Q: How does this starting antibody Fv sit on its target, a DUF6894 domain-containing protein from Bradyrhizobium?

Target: MARFYFNLAGKQNVDDPGGLAFEDELQAFRAAERLAKDLASAQPLLRGTTCVVVTRRDRGEAYYVGV

Starting design: VH: QVQLVQSGAEVKKPGASVKVSCKAFGYDFTFSYTHWVRQAPGQGLEWVGWIHPTFPITKYAQKFQGRVTMTRDTSISTAYMELSRLRSDDTAVYYCARRVYGYPGGDLDVWGQGTMVTVSS VL: DIQMTQSPSSVSASVGDRVTIACRASQDIGFELNWYQQRPGKAPQLLIYAASRLESGVPSRFSGSGSGTDFTLTINSLQPEDFATYYCQQDYSSPWTFGGGTKLEIK

Structure prediction before any mutation:
Amino acid sequence: MARFYFNLAGKQNVDDPGGLAFEDELQAFRAAERLAKDLASAQPLLRGTTCVVVTRRDRGEAYYVGV
Amino acid sequence: QVQLVQSGAEVKKPGASVKVSCKAFGYDFTFSYTHWVRQAPGQGLEWVGWIHPTFPITKYAQKFQGRVTMTRDTSISTAYMELSRLRSDDTAVYYCARRVYGYPGGDLDVWGQGTMVTVSS
Amino acid sequence: DIQMTQSPSSVSASVGDRVTIACRASQDIGFELNWYQQRPGKAPQLLIYAASRLESGVPSRFSGSGSGTDFTLTINSLQPEDFATYYCQQDYSSPWTFGGGTKLEIK
């Protein structure tokens, strides 16, 4: 279990203050895909201009999921 | 013991507004969307919308667009749904339900007890 | 929007029977299908998520199957407490939609 943060970057920038615990990076990435799909449905203007950026506090890596 | 507790029953006249609250216990409120689902007497479940717990983002079913507003207050772990310009066919039990972030991550695993809203002249 | 069609709308069965309830999506939704039980006068309760995964605390006589557009909920060895209405619901995309429900009447 590790804690992952789901930030928005691009046309809309929002930091995730709390994060969520996931078993591994694959599960966190798939949760980000769902978040991106939800955002695209709710705010279509974010499509192609905004990413969900998945980070871990203890790692320098970032994963990007397009909205 | 994860729990959602809703405000009490409301009786309203046509044209009025109603605001239902949904207070979360036993989990981090910032982990979950809050969904709202209603059920008219003797009818099925109808999705009203969701609010993201931290981002200022909502999604409403099209039939409620322009009449529903979902808000939250994270300091007291409470979500709200306000429905305006009420009419008799808005009479229903209104449920809040949580959807935890995650994978598969789309299920509504905890529901409030429901709030009966009756609209009558 | 994705339409969810449940059948039958009601079923009458005896304790001990096996009951199967169908749910069909208007488009391919993969495994993103949930089942809920609603007893009279109560809020819905999650039974099955991701088409086939049993929610914690749900009796093993409940099972779900299917993918894509066709899904089933099966109740083996029906019990008196299973008298309820059952709903499927897609979580593939917003807006989320429910099936019309299947009312299970025990004998």
């Amino acid at each position: 279990m590790a804690r992952f943060y789901f930030n928005l970057a691009g046309k809309q920038n929002v930091d995730d203050p709390g994060g969520l615990a996931f078993e591994d990076e694959l599960q966190a990435f798939r949760a980000a895909e769902r978040l991106a799909k939800d955002l695209a449905s709710a705010q279509p203007l974010l499509r192609g201009t905004t990413c969900v950026v998945v980070t871990r506090r203890d790692r320098g890596e970032a994963y990007y999921v397009g909205v | 013991q994860v729990q959602l507790v809703q405000s009490g029953a409301e009786v309203k006249k046509p044209g009025a507004s109603v605001k239902v609250s949904c207070k979360a216990f036993g989990y981090d409120f910032t982990f979950s969307y809050t969904h709202w689902v209603r059920q008219a007497p003797g009818q099925g479940l109808e999705w009203v919308g969701w609010i993201h717990p931290t981002f200022p983002i909502t999604k409403y079913a099209q039939k409620f667009q322009g009449r529903v507003t979902m808000t939250r207050d994270t300091s007291i772990s409470t979500a709200y749904m306000e429905l305006s310009r009420l009419r008799s066919d808005d009479t229903a039990v209104y449920y809040c339900a949580r959807r935890v972030y995650g994978y598969p991550g789309g299920d509504l695993d905890v529901w409030g007890q429901g709030t009966m809203v009756t609209v009558s002249s | 929007d994705i339409q969810m069609t449940q059948s039958p709308s009601s079923v009458s069965a005896s304790v001990g029977d096996r009951v199967t309830i169908a749910c069909r999506a208007s488009q391919d939704i993969g495994f993103e299908l949930n089942w809920y039980q609603q007893r009279p006068g109560k809020a819905p309760q999650l039974l099955i998520y991701a088409a086939s995964r049993l929610e914690s605390g749900v009796p093993s006589r409940f099972s779900g199957s299917g993918s894509g557009t066709d899904f089933t909920l099966t109740i083996n060895s029906l019990q008196p407490e299973d008298f309820a209405t059952y709903y499927c619901q897609q979580d593939y995309s917003s807006p989320w939609t429910f099936g019309g429900g299947t009312k299970l009447e025990i004998k």

A: All structures and binding effects here are computed rather than measured, and may be mistaken. Numbering runs sequentially along each chain.

In CDR-H2, VH F55 rests on target L8, V14 and L35, while VH W50 lies against target D38 and A42. VH Y33 hydrogen-bonds to that aspartate, and VL E32 and D91 form salt bridges with target R34. Each design is compared with the best so far, called the reference.

Q: How would you tag VH F55Y with P56N: better, worse or tie?

A: Better, by prediction, so this becomes the reference. VH Y55 keeps the ring's hydrophobic contacts and adds a hydrogen bond to the backbone of target F6. VH 56 goes from grazing the target to having no stable contact. The added hydroxyl plausibly explains the gain, though the mutations are not separated.

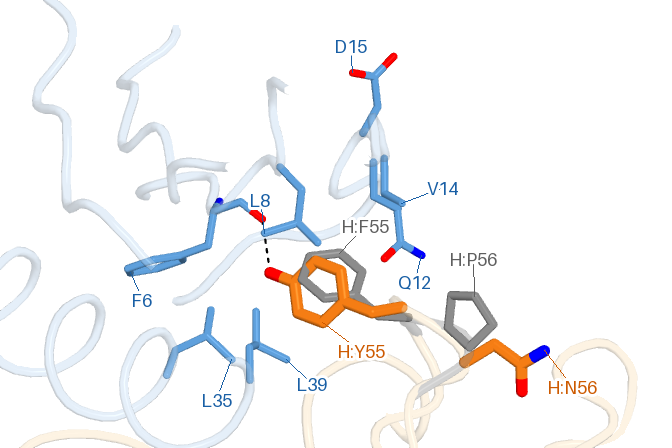
VH F55Y and P56N near target F6, L8, V14 and L35, with old side chains gray, new ones orange and target residues blue. Throughout, dashed lines are the polar contacts of just the one model drawn; the text counts only contacts that most of the models share.

Q: Does the design with VH F31L, I57P and R99Y bind less well than the reference?

A: Yes, far less well in the prediction, which yields no reliable pose. In the reference, VH F31 touches target F6, D16 and L20, VH I57 meets target L39 and Q43, and VH R99 pairs with target D38. Proline might distort CDR-H2, but the cause is unresolved.

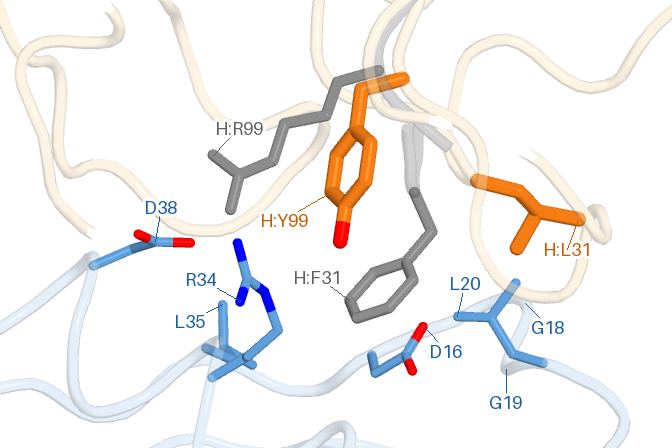
VH F31L and R99Y overlaid on the reference pose, near target D16, L20, R34 and D38.

Q: Were the binder to carry VH W50Y and VL Y92R, how would it fare?

A: Likely far worse, with no dependable placement predicted. Tyrosine may cover target D38 and A42 less fully than tryptophan. VL 92, whose backbone bonds to target K37 in the reference, would also bring positive charge near that lysine.

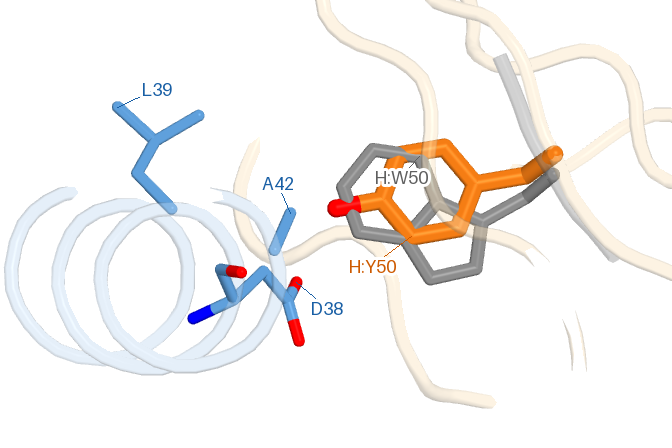
VH W50Y overlaid on the reference pose, near target D38, L39 and A42.

Q: Better, worse or tie for VH T54L, R99D and V100L?

A: Predicted better, and all three carry forward. In CDR-H3, VH R99 pairs with target D38 but sits near the like-charged target R34. Aspartate pairs with that arginine instead, plausibly turning repulsion into attraction. VH D107 also gains a bridge to it, while VL E32 loses one. The leucines add packing where there was little, VH L54 on target V14 and D16, and VH L100 on target L20.

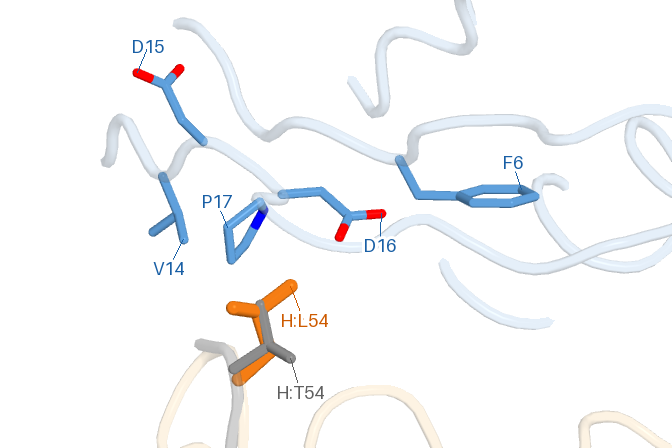
VH T54L beside target V14, D15, D16 and P17.

Q: Do VH Y103S and VL Y92Q weaken binding?

A: Yes, the predicted binding is weaker. VH Y103 lies against target F22 and Q27 and bonds to the backbone of target E23. Serine trades these for contact with target R30, perhaps a poor exchange, and the VH D107 salt bridge disappears. VL Q92 retains the backbone bond to target K37.

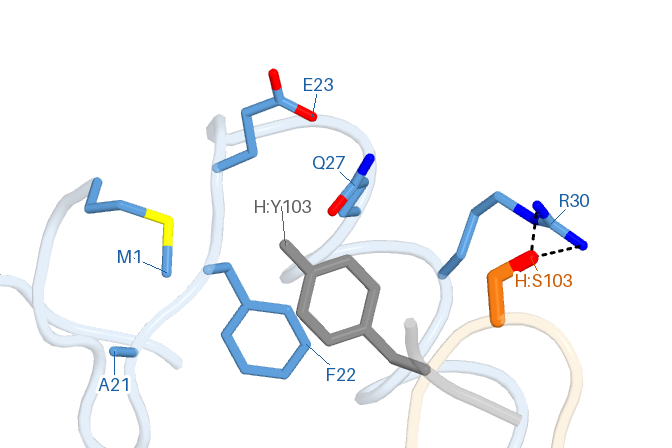
VH Y103S with target F22, E23, Q27 and R30.

Q: How would the binder fare with VH L100H and VL Y92R?

A: It is expected to do worse. Histidine gives up the leucine's contact with target L20, and VL R92 loses the backbone bond to target K37, possibly through charge repulsion. VH W50 and K59 also lose their packing against target A42.

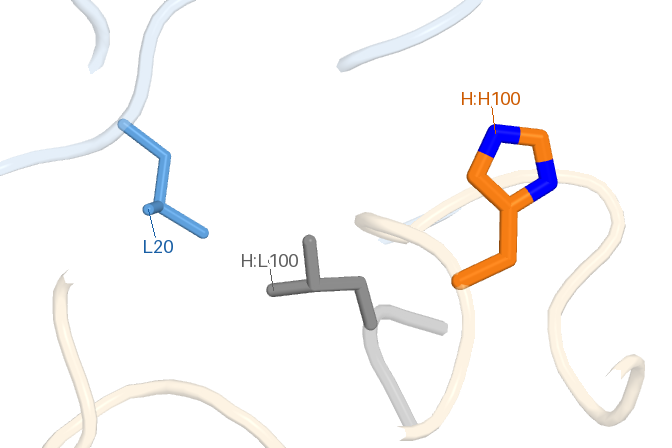
VH L100H beside target L20.

Q: Which tag fits VH Y33D, G102R and Y103M?

A: Far worse, as computed, and no trustworthy pose emerges. Aspartate replaces a hydrogen-bond partner of target D38 with a like charge, and arginine replaces a glycine that skims target R34, so both may be repelled. Methionine removes the ring lying on target F22 and Q27.

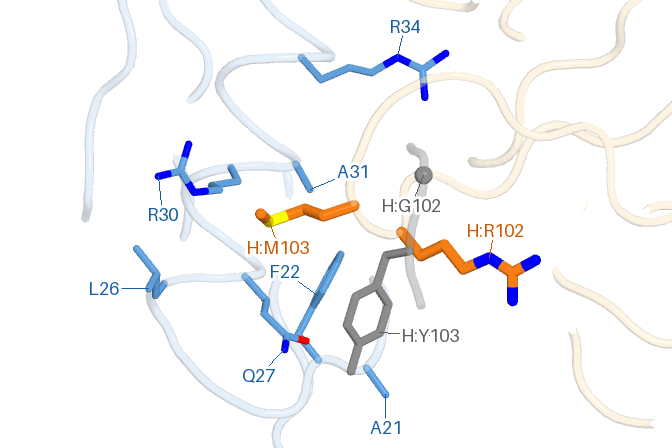
VH Y103M and G102R with target F22, Q27, R30 and R34.

Q: Is binding poorer with VH F31G and Y55F?

A: Yes, it is predicted to be poorer. Glycine gives up packing on target F6, L20 and L35. VH F55 still covers its hydrophobic patch but cannot hydrogen-bond to the backbone of target F6. Either loss could matter.

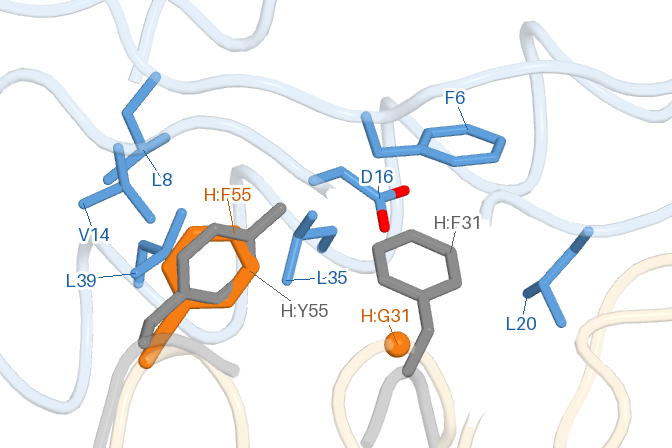
VH Y55F and F31G with target F6, L8, L20 and L35.

Q: Suppose the binder carries VH L100I, G102A and Y103S. How does it compare?

A: Worse than the reference, in the prediction. VH A102 picks up target F22, but VH I100 lets go of target L20, and VH S103 keeps none of the tyrosine's contacts. The added methyl apparently does not compensate.

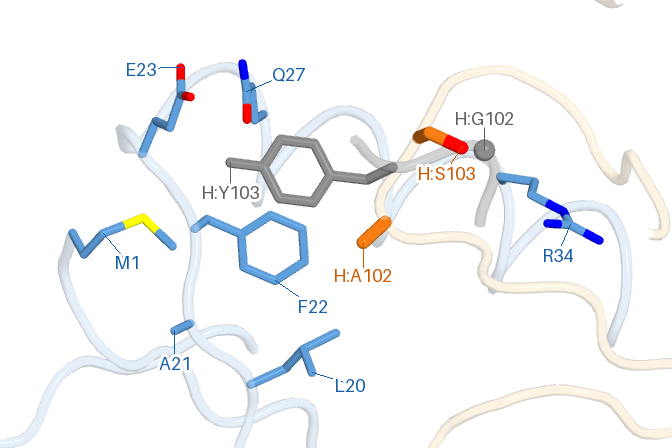
VH Y103S and G102A with target L20, F22, E23 and Q27.

Q: Are VH W50R, Y55V and K59Y together better, worse or a tie?

A: Far worse by prediction, without a credible pose. Together they remove the tryptophan on target D38 and A42, the tyrosine on target L8, V14 and L35, and the lysine bonding to target S41. That may strip too much from CDR-H2 at once.

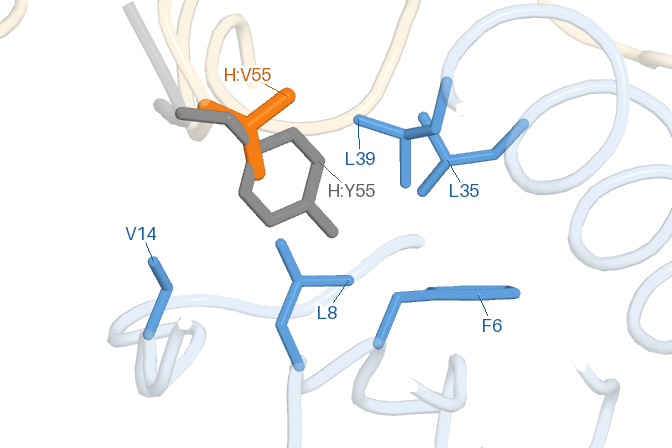
VH Y55V with target F6, L8, V14 and L35.

Q: Does the design with VH K59H and Y101L bind less well?

A: No, it is predicted to bind better and becomes the reference. VH Y101 touches target A31 and L35, whereas leucine also reaches target F6 and L20, suggesting that a branched aliphatic side chain fits this nonpolar patch well. VH H59 loses the lysine's hydrogen bonds to target S41 but rests against target S41 and A42. VH D28 also gains a salt bridge with target R3.

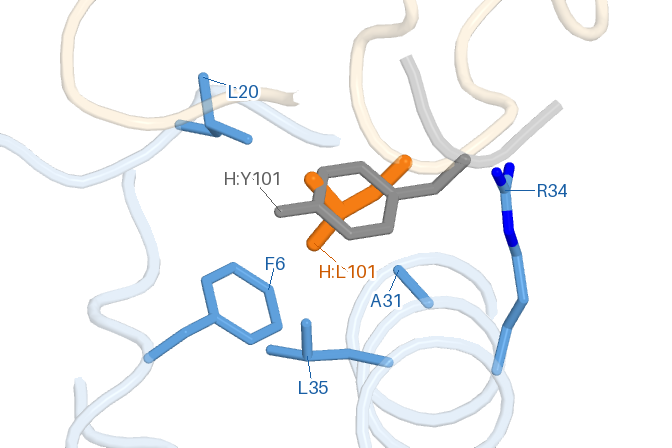
VH Y101L among target F6, L20, A31 and L35.

Q: What would happen with VH L101S plus VL S93N and S94D?

A: The expected result is far worse. Small, polar VH S101 largely vacates the patch that leucine fills, a plausible cause. VL 93 advances from slight contact to a hydrogen bond with target K37, while VL 94 stays marginal.

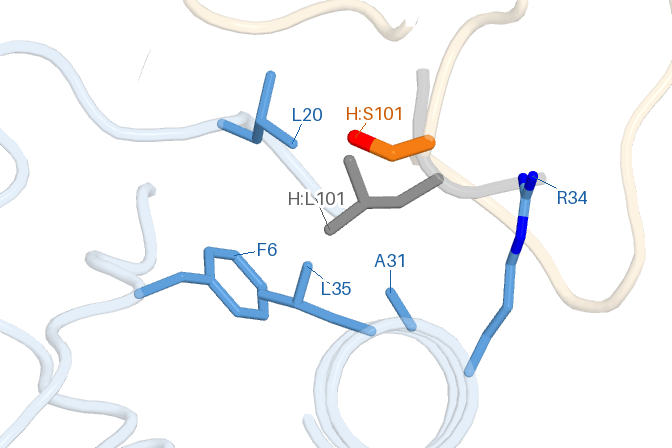
VH L101S among target F6, L20, A31 and L35.

Q: What tag goes on VH F31S, H52F and Y103H?

A: Better, as modelled, and all three are kept. VH F52 packs against target L35, which histidine only brushes, so a more hydrophobic ring may help. VH S31 keeps target L20 but gives up target P17 and G18. VH H103 loses the tyrosine's contacts, and the VH D28 and D107 salt bridges go, so contacts explain this gain only partly.

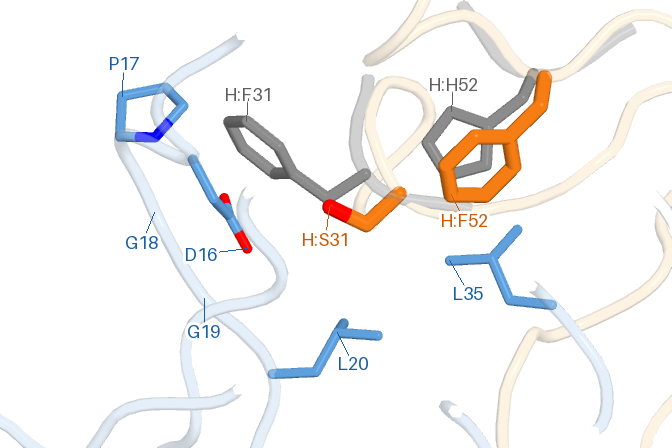
VH F31S and H52F with target P17, G18, L20 and L35.

Q: Do VH F52L and G106Y reduce binding?

A: Yes, according to the prediction. Leucine scarcely reaches target L35, where phenylalanine sits snugly. VH Y106 adds packing on target R34 and D38 and a hydrogen bond to the latter, but its bulk may displace neighbours: VH L101 loses target F6, and VL Y92 loses its bond to target K37.

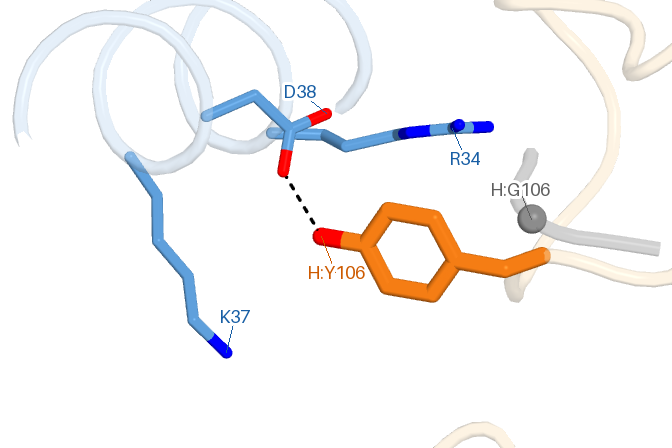
VH G106Y beside target R34, K37 and D38.

Q: Were it to carry VH W50Y and F52H with VL S93Y, how would it do?

A: Far worse, the prediction says. VH Y50 only skims target D38 and A42, and VH H52 loses target L35. VL Y93 gains packing on target K37, seemingly too little to offset the looser CDR-H2.

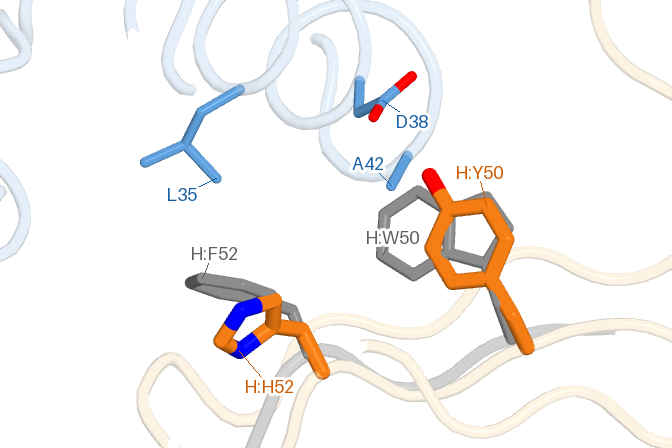
VH W50Y and F52H with target L35, D38 and A42.

Q: Better, worse or tie for VH W50N, I57L and G102I?

A: Predicted worse. VH N50 loses the tryptophan's packing, which may outweigh gains elsewhere. VH L57 keeps target L39 and swaps target Q43 for D38. VH I102, replacing a barely engaged glycine, meets target F22 and makes a backbone hydrogen bond to target Q27.

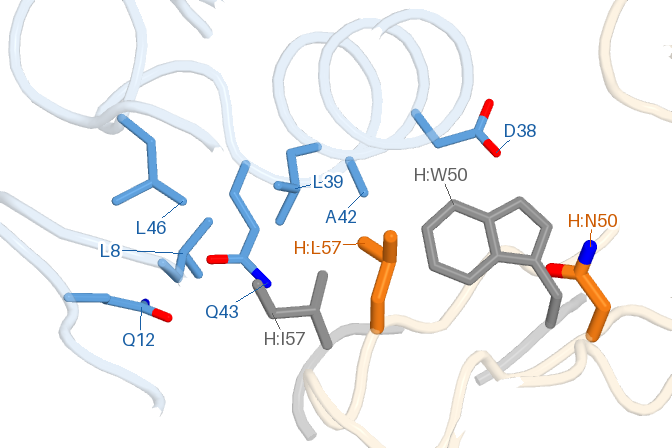
VH I57L and W50N with target D38, L39, A42 and Q43.

Q: Does the design with VH D28I, Y55A and G105D bind less well?

A: Yes, its computed binding is far weaker. Alanine forfeits the tyrosine's bond to the target backbone and its packing across target F6, N7, L8, V14, L35 and L39, probably the main cost. VH 28 shifts from target L20 to G18, while VH 105 keeps its backbone bond to target R34.

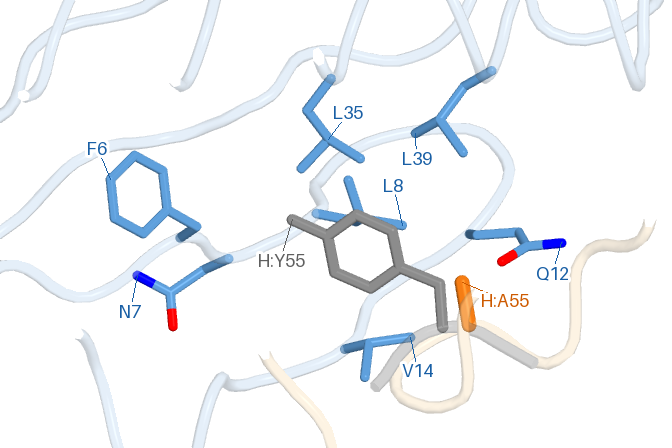
VH Y55A with target F6, N7, L8, V14, L35 and L39.

Q: Which design is best overall?

A: The one carrying VH F31S, H52F, T54L, F55Y, P56N, K59H, R99D, V100L, Y101L and Y103H, with VL unchanged. It is predicted to bind far better than the start, with a confidently modelled interface.

Final design: VH: QVQLVQSGAEVKKPGASVKVSCKAFGYDFTSSYTHWVRQAPGQGLEWVGWIFPLYNITHYAQKFQGRVTMTRDTSISTAYMELSRLRSDDTAVYYCARDLLGHPGGDLDVWGQGTMVTVSS VL: DIQMTQSPSSVSASVGDRVTIACRASQDIGFELNWYQQRPGKAPQLLIYAASRLESGVPSRFSGSGSGTDFTLTINSLQPEDFATYYCQQDYSSPWTFGGGTKLEIK

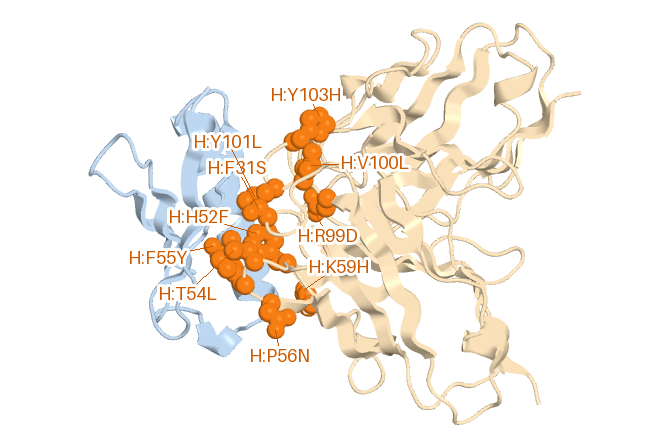
The final complex, with the target pale blue, the binder pale orange and side chains that differ from the start as orange spheres.

Q: What does this target want from a binder?

A: The mutations come in groups, so individual preferences are inferences. The predictions favor hydrophobic coverage around target F6, L8, V14, L20 and L35, using tyrosine at VH 55, whose hydroxyl also reaches the target backbone, phenylalanine at VH 52, and leucines at VH 54 and 101. Along the target helix, they favor VH W50 and Y33 against target D38, acidic partners such as VL E32 and D91 for target R34, and a backbone bond from VL 92 to target K37.

They disfavor shrinking VH W50, Y55 or L101, placing arginine near target R34 or K37, and putting aspartate at VH 33. In these designs, new contacts elsewhere do not make up for losing that central packing.